Changing a minibinder for the ribonuclease P protein component

The target is the ribonuclease P protein component from Rhodospirillales.

Target sequence: MARKNENQLLNTIKKRADFLKASKTRCKYVAPSLIVQSREHTSDEIKIIGSLSSRVGFTVSKKVGNSVVRNRVKRRLRAAARSLMPKYSMPNHDIVIIGRKKAVEKTFTEISIDLKKALLNLSHQ

Starting 65-residue binder: MNKEELLDIYLAYFEGGKESVEELAEIFLKTTEGESKELQKEVLKEIEDMPEEVRKKIEKAIEEQ

Predicted structure:
Amino acid sequence: MARKNENQLLNTIKKRADFLKASKTRCKYVAPSLIVQSREHTSDEIKIIGSLSSRVGFTVSKKVGNSVVRNRVKRRLRAAARSLMPKYSMPNHDIVIIGRKKAVEKTFTEISIDLKKALLNLSHQ
Amino acid sequence: MNKEELLDIYLAYFEGGKESVEELAEIFLKTTEGESKELQKEVLKEIEDMPEEVRKKIEKAIEEQ
């Protein structure tokens, strides 16, 4: 059975410990609505996760607002990632997409442009 | 990076008390790595709910840089 839509599934970071490893990386891109951090998998991680795997995590700064506001931002970030990552994936990386306060007010198109720029920038490092 | 960007990163990774003192301090120091001591101290001041143990550990590490 062939898939009809390449952006249906994201491979997500499941463990909090792996999430937090991304917080410690110097590889990051700052945009108005979001920040993206990336972390390359180690050789040992590739053995467990699989070669060429790209995993994504989502979080939102507590400065953005209450849980309702942050969950809405997170959902919009997931939608943008589903649309972009089939083409702009980062093999052998974990990436974390951090929602910023401006994401509350920006359009989905503006958020998607910010994310595309981040993925392109980080993939060339 | 500026203060607002560093705060956005730091405040995005925590879920109220699940992290150890060592984790909270390490993430702060890695998030602000390469920034001036003044900027690190300014960011630290903006974090109102930081446990005192964590704050002291970070302050000591900043002075030792």
């Amino acid at each position: 059975m062939a898939r009809k839509n390449e952006n249906q599934l994201l491979n997500t970071i499941k463990k909090r410990a792996d999430f937090l490893k991304a917080s410690k990386t110097r590889c990051k891109y700052v945009a108005p609505s979001l920040i993206v951090q990336s972390r390359e998998h180690t050789s040992d991680e590739i053995k467990i996760i699989g070669s060429l795997s790209s995993r994504v995590g989502f979080t939102v700064s507590k400065k953005v607002g209450n849980s309702v506001v942050r969950n809405r931002v997170k959902r919009r970030l997931r939608a943008a990632a589903r649309s972009l990552m089939p083409k702009y994936s980062m093999p052998n990386h974990d990436i974390v997409i951090i929602g910023r306060k401006k994401a509350v007010e920006k359009t989905f198109t503006e958020i998607s442009i910010d994310l595309k720029k981040a993925l392109l920038n980080l993939s060339h490092q | 990076m500026n203060k607002e960007e560093l705060l956005d990163i730091y405040l995005a990774y925590f879920e109220g008390g699940k992290e150890s003192v060592e984790e909270l301090a390490e993430i702060f120091l890695k998030t602000t790595e390469g920034e001036s001591k003044e900027l690190q101290k300014e960011v630290l001041k903006e974090i109102e709910d930081m446990p005192e143990e964590v704050r002291k550990k970070i302050e000591k590490a900043i002075e030792e840089q």

All structures and binding effects here are predictions from modelled interfaces, not measurements.

1. Binder Glu5 rests on target Val30, Ala12 meets target Thr59, Ser61 and Ile98, and Glu33 pairs with target Arg26. How do Glu5→Lys, Ala12→Glu and Glu33→Lys fare against the starting design, the first reference? The mutant ranks lower, with no reliable binding mode. Charge repulsion or crowding at position 12 could be responsible.

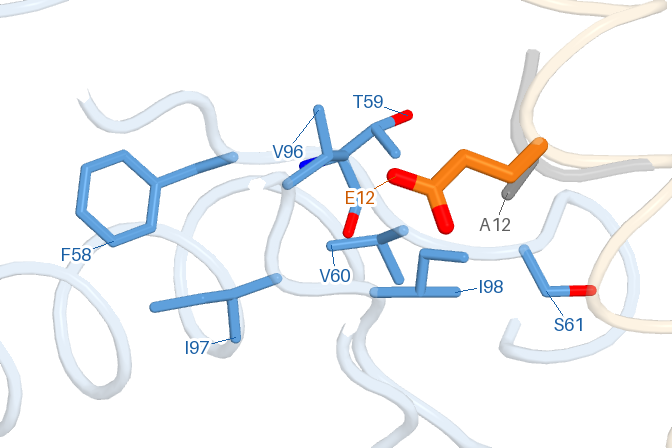
Ala12→Glu overlaid on the reference pose near target Thr59, Ser61 and Ile98, with the old side chain gray, the new one orange and target residues blue. The close-ups each come from a single predicted structure, whose polar contacts are dashed; the text goes by what most predictions agree on, which may be fewer bonds.

2. In the binder's first helix, Glu4 forms a salt bridge with target Lys63, and Glu5 touches target Val30. What do Glu4→Phe and Glu5→Leu do? They are expected to reduce affinity greatly. The binder's placement becomes uncertain, perhaps because this basic surface favors acidic partners.

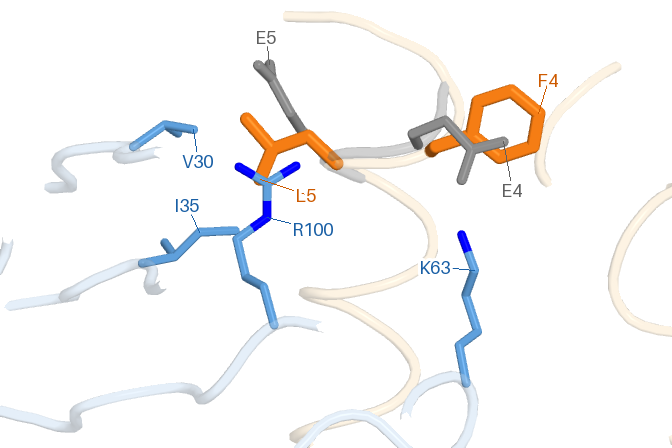
Glu4→Phe and Glu5→Leu overlaid on the reference pose near target Val30, Lys63 and Arg100.

3. Binder Ala12 makes a backbone hydrogen bond to target Thr59 and sits against target Ser61 and Ile98. What about Ala12→Glu alone? It ranks far lower, and no dependable pose emerges. A spot this close to the target's strands probably cannot house a longer, charged side chain.

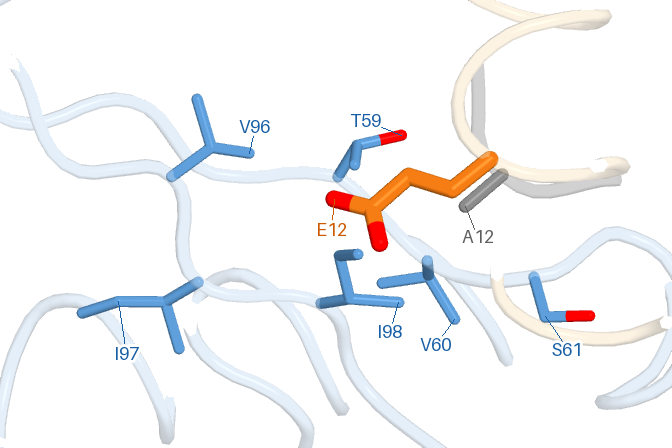
Ala12→Glu overlaid on the reference pose near target Thr59, Val96 and Ile98.

4. Binder Asp8 bonds to target Ser61, Lys63 and Arg100, while Glu26 and Lys30 in the second helix contact target Lys24. How do Asp8→Leu, Glu26→Met and Lys30→Phe perform? The set is computed to be unfavorable, leaving the complex poorly defined. Nonpolar side chains cannot replace the acids' salt bridges, which may explain it.

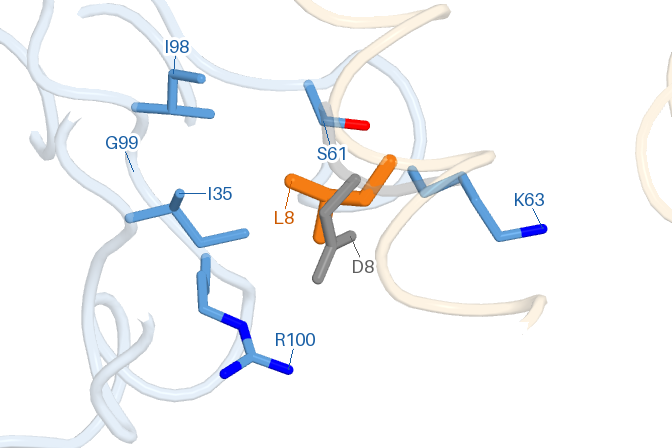
Asp8→Leu near target Ser61, Lys63 and Arg100.

5. Binder Glu5 touches target Val30, loop residue Glu15 pairs with target Arg16, and Lys30 lies against target Lys24. What follows from Glu5→Lys, Glu15→Asp and Lys30→Glu? The mutant ranks much lower and lacks a trustworthy pose. Lys5 may be repelled, or the shorter Asp15 may fall short of its partner.

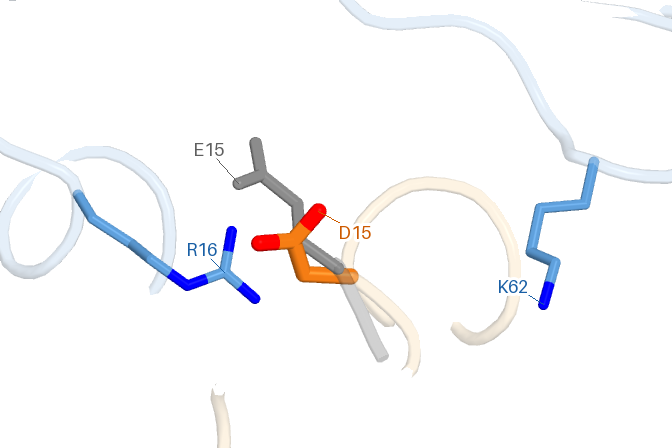
Glu15→Asp near target Arg16 and Lys62.

6. Binder Tyr13 nestles among target Phe19, Leu20, Ser23, Val96 and Ile98 and hydrogen-bonds to target Gln37; Glu15 and Glu33 pair with target Arg16 and Arg26. How do Tyr13→His, Glu15→Asp and Glu33→Lys compare? A large reduction in affinity is expected, and the orientation is unresolved. Histidine may underfill the pocket, though either other change could contribute.

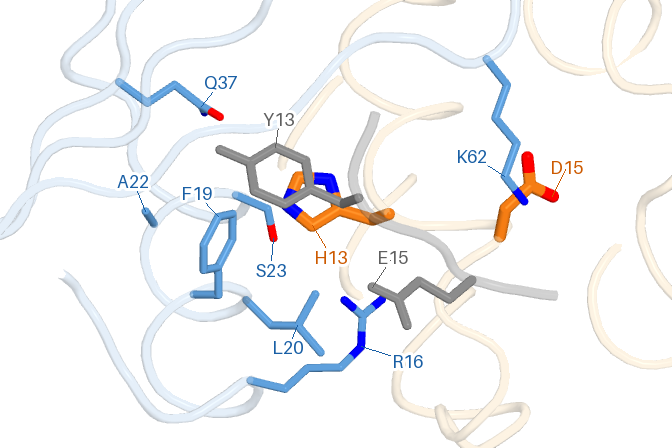
Tyr13→His and Glu15→Asp overlaid on the reference pose near target Arg16, Phe19 and Gln37.

7. Binder Lys30 leans on target Lys24. What is the effect of Lys30→Trp? The mutant ranks higher and becomes the reference. Trp30 keeps that contact, while binder Phe14 loses its backbone hydrogen bond to target Lys62. The ring may suit the lysine's hydrocarbon stem, but the contacts do not clearly explain the gain.

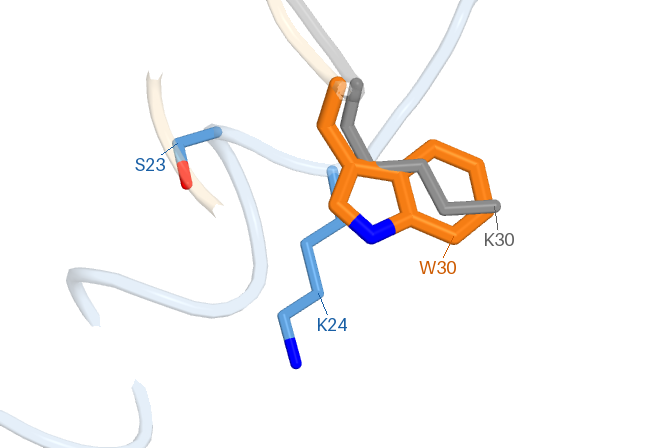
Lys30→Trp near target Ser23 and Lys24.

8. Binder Ala12 adjoins target Thr59 and Ile98, and Trp30 covers target Lys24. Where do Ala12→Asp and Trp30→Glu rank? Far lower, with no convincing docked arrangement. As in mutant 3, an acid at position 12 is a likely problem, although Glu30 may add to it.

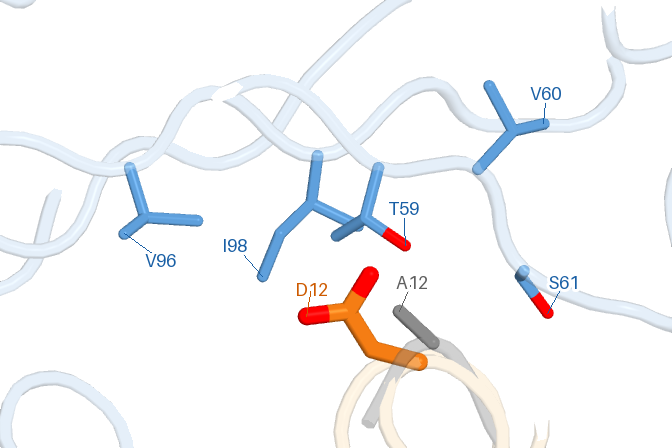
Ala12→Asp overlaid on the reference pose near target Thr59, Ser61 and Ile98.

9. Binder Ile27 only grazes target Leu20 and Ser23. What if Ile27→His accompanies Ala12→Asp, again beside target Thr59 and Ile98? The pair is computed to be strongly unfavorable, and its position cannot be pinned down. The histidine's effect is not isolated, but every acid at position 12 so far accompanies a drop, suggesting that charge is hard to bury there.

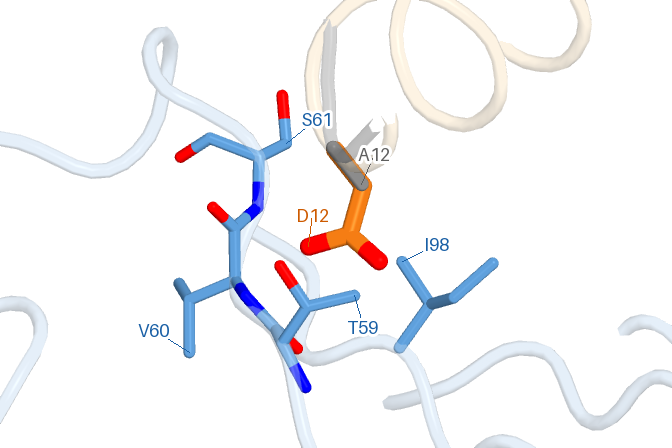
Ala12→Asp overlaid on the reference pose near target Thr59, Val60 and Ile98.

10. Binder Asp8 pairs with target Lys63 and Arg100, Leu11 touches target Lys63, and Tyr13 fills the pocket by target Gln37. What comes of Asp8→Gln, Leu11→Phe and Tyr13→Leu? Affinity is expected to fall sharply, and no credible pose remains. Losing both the charge and the tyrosine's ring and hydroxyl plausibly weakens neighboring anchors.

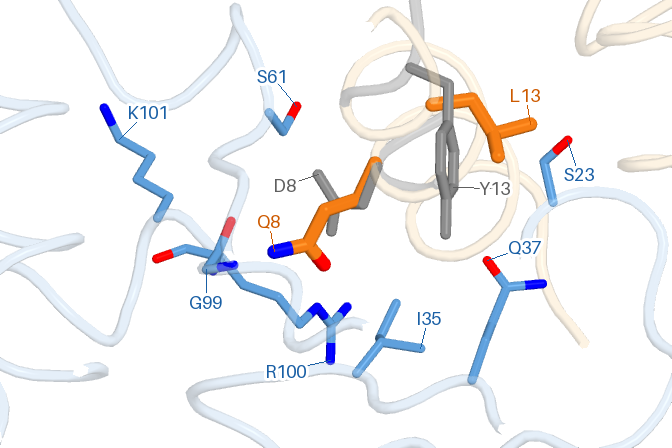
Tyr13→Leu and Asp8→Gln overlaid on the reference pose near target Gln37, Ser61 and Arg100.

11. Binder Glu5 rests on target Val30, and loop residue Gly16 skims target Lys62. How do Glu5→Asp and Gly16→Gln fare? The mutant ranks far higher and is the new reference. Asp5 keeps the Val30 contact and adds a salt bridge to target Arg100, though binder Asp8 loses its bridge to target Lys63. Gln16 makes no lasting target contact. The new bridge is a plausible cause, but an effect of glutamine on the loop cannot be excluded.

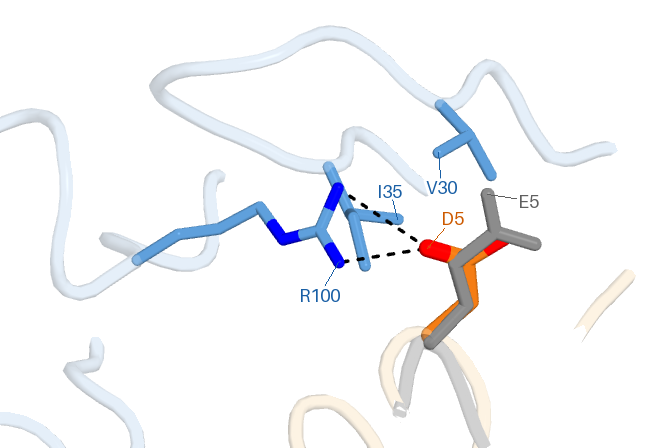
Glu5→Asp near target Val30, Ile35 and Arg100.

12. Binder Leu7 brushes target Ser61 and Lys63, while Leu11 lies against that lysine. What do Leu7→Tyr and Leu11→Asn bring? They are computed to be highly unfavorable. Tyr7 now contacts target Lys63, but Asn11 hardly reaches target Val60, Ser61 and Lys62. A short polar residue may be a poor substitute for leucine's nonpolar cover.

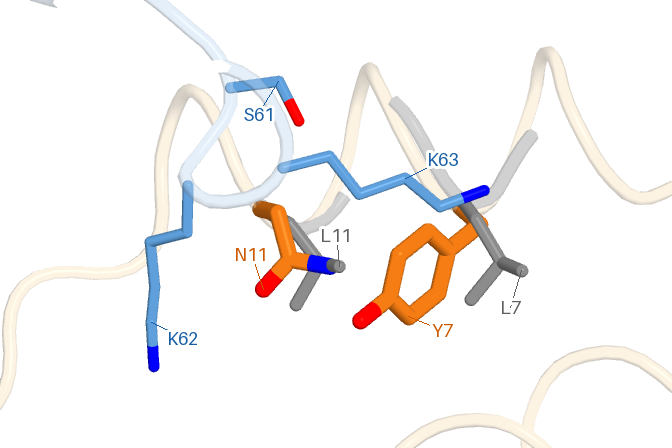
Leu7→Tyr and Leu11→Asn near target Ser61, Lys62 and Lys63.

13. Binder Met1 touches target Lys28 and Val30, Lys18 has no stable target partner, and Trp30 meets target Lys24. How do Met1→Gln, Lys18→Glu and Trp30→Asp rank? Much lower. Neither Gln1 nor Glu18 holds a target contact, Asp30 touches Lys24 without a salt bridge, and binder Thr31 loses its backbone hydrogen bond to target Lys28. Reduced nonpolar contact may be the cost.

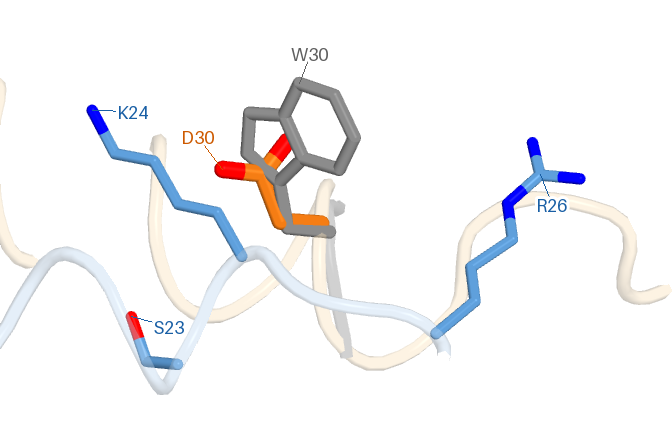
Trp30→Asp near target Ser23, Lys24 and Arg26.

14. Binder Ile9 fits against target Lys28, Ile35 and Ile98. What does Ile9→Trp do? It is expected to reduce affinity substantially. Trp9 trades those partners for packing and a hydrogen bond with target Gln37, while binder Tyr13 stops packing against target Gln37 and Val96. The bulky ring seems to intrude on the tyrosine's space.

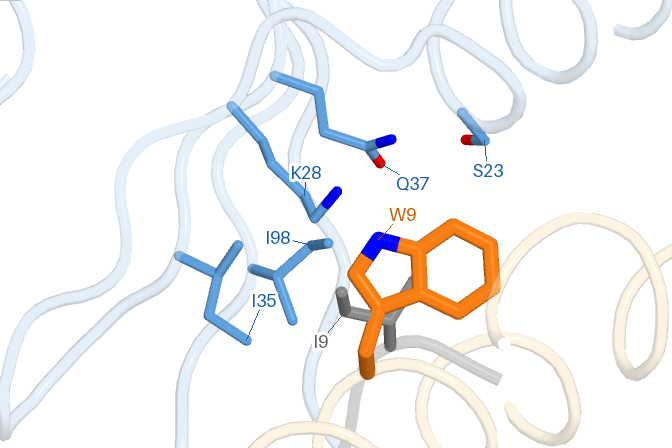
Ile9→Trp near target Ile35, Gln37 and Ile98.

15. Binder Asp8 hydrogen-bonds to target Ser61 and pairs with target Arg100. How does Asp8→Glu compare? It ranks lower. Glu8 retains the salt bridge and reaches the backbone of target Lys101, but the Ser61 hydrogen bond disappears, as does binder Tyr13's backbone bond to target Arg16. With charge unchanged, the extra length probably disturbs the fit.

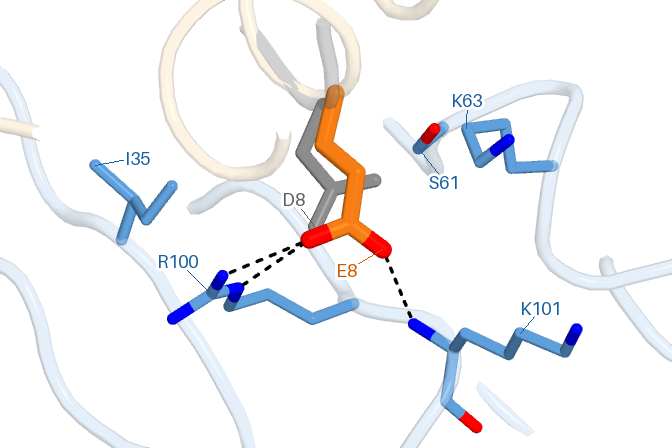
Asp8→Glu near target Ser61, Arg100 and Lys101.

16. Binder Met1 contacts target Lys28 and Val30, Asp8 engages target Ser61 and Arg100, and Glu23 lightly touches target Leu20. What results from Met1→Arg, Asp8→Asn and Glu23→Phe? The combination is computed to be very unfavorable, with no well-supported pose. Each change makes the binder less negative, which likely suits this basic target poorly.

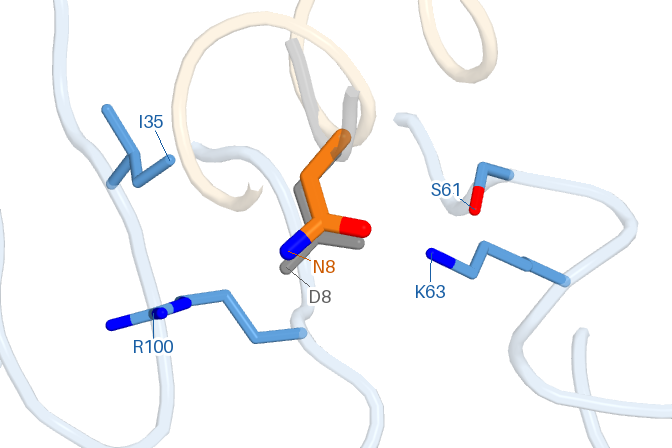
Asp8→Asn near target Ser61, Lys63 and Arg100.

17. Binder loop residue Glu19 forms a salt bridge with target Arg16. What happens with Glu19→Ala? The mutant ranks about the same, and the reference stays. Ala19 scarcely meets Arg16, and binder Tyr13 loses its backbone bond to it. However, binder Glu23 and Gln16 form new bonds to that arginine, apparently compensating.

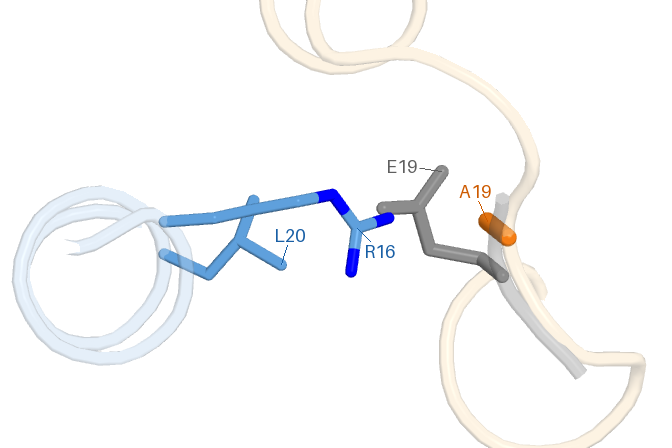
Glu19→Ala near target Arg16 and Leu20.

18. Binder Ile9 sits against target Ile35, Ile98 and Lys28. What about Ile9→Lys? A steep loss of affinity is expected. Lys9 turns to hydrogen-bond with the backbone of target Ser23, and binder Glu26 loses its salt bridge to target Lys24. Like tryptophan, lysine abandons the patch, which appears to need a compact nonpolar side chain.

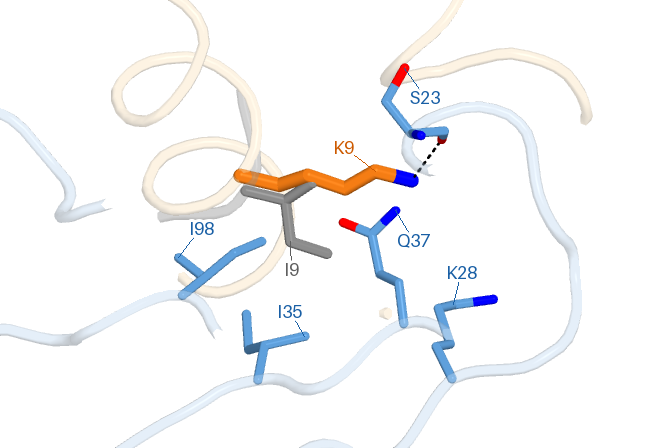
Ile9→Lys near target Ser23, Ile35 and Ile98.

19. Binder Tyr10 has no consistent target contact, Leu11 touches target Lys63, and Trp30 touches target Lys24. How do Tyr10→Phe, Leu11→Met and Trp30→Lys perform? The mutant ranks higher and becomes the reference. Met11 spans target Lys62 and Lys63, Phe10 still lacks a partner, and binder Lys30 and Glu26 both rest on target Lys24. Methionine's reach may help, but no change is isolated. Since Lys30→Trp was favorable earlier, the reversal may simply be tolerated.

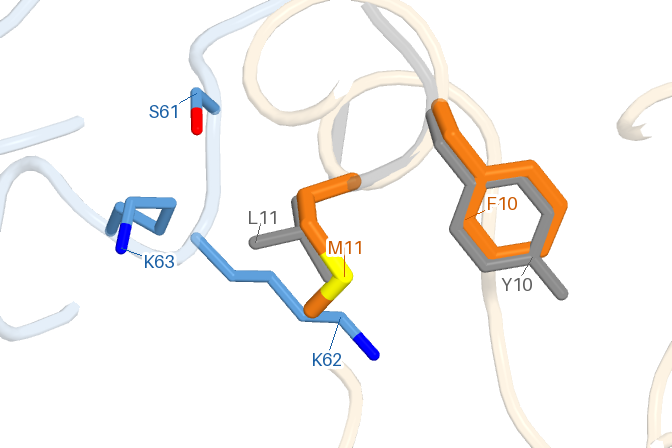
Leu11→Met and Tyr10→Phe near target Ser61, Lys62 and Lys63.

Mutant 19 is the best design overall and ranks far higher than the start, with a confidently modelled interface. It carries Glu5→Asp, Tyr10→Phe, Leu11→Met and Gly16→Gln, with position 30 back to lysine.

Final binder sequence: MNKEDLLDIFMAYFEQGKESVEELAEIFLKTTEGESKELQKEVLKEIEDMPEEVRKKIEKAIEEQ

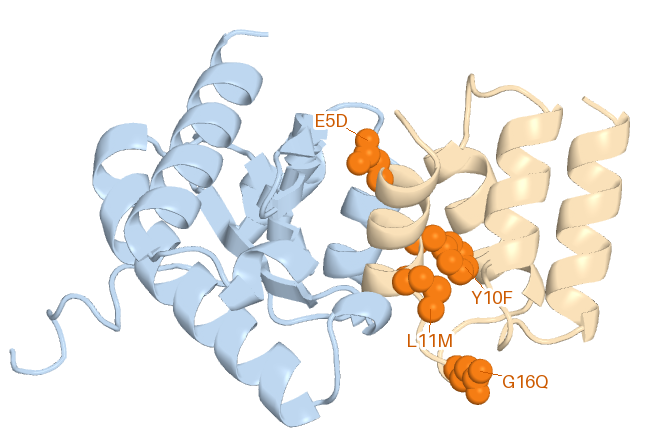
The final complex, with the target pale blue, the binder pale orange and side chains that differ from the start as orange spheres.

For this target, the predictions favor a first helix with a closely fitted nonpolar center: binder Ile9 against target Ile35 and Ile98, a small Ala12 beside target Thr59, and Tyr13 in the pocket by target Phe19 and Gln37. Around it they favor short acids, Asp5 and Asp8, at target Arg100, and a flexible nonpolar residue such as Met11 along target Lys62 and Lys63. Binder Glu15 and Glu26 pair with target Arg16 and Lys24, while Glu19 appears replaceable and position 30 accommodates lysine or tryptophan.

The predictions most directly disfavor an acid at binder position 12, tryptophan or lysine at 9, and a longer acid at 8. From combined changes only, they also argue against neutralizing Asp8, replacing Tyr13, or placing asparagine at 11 or an acid at 30.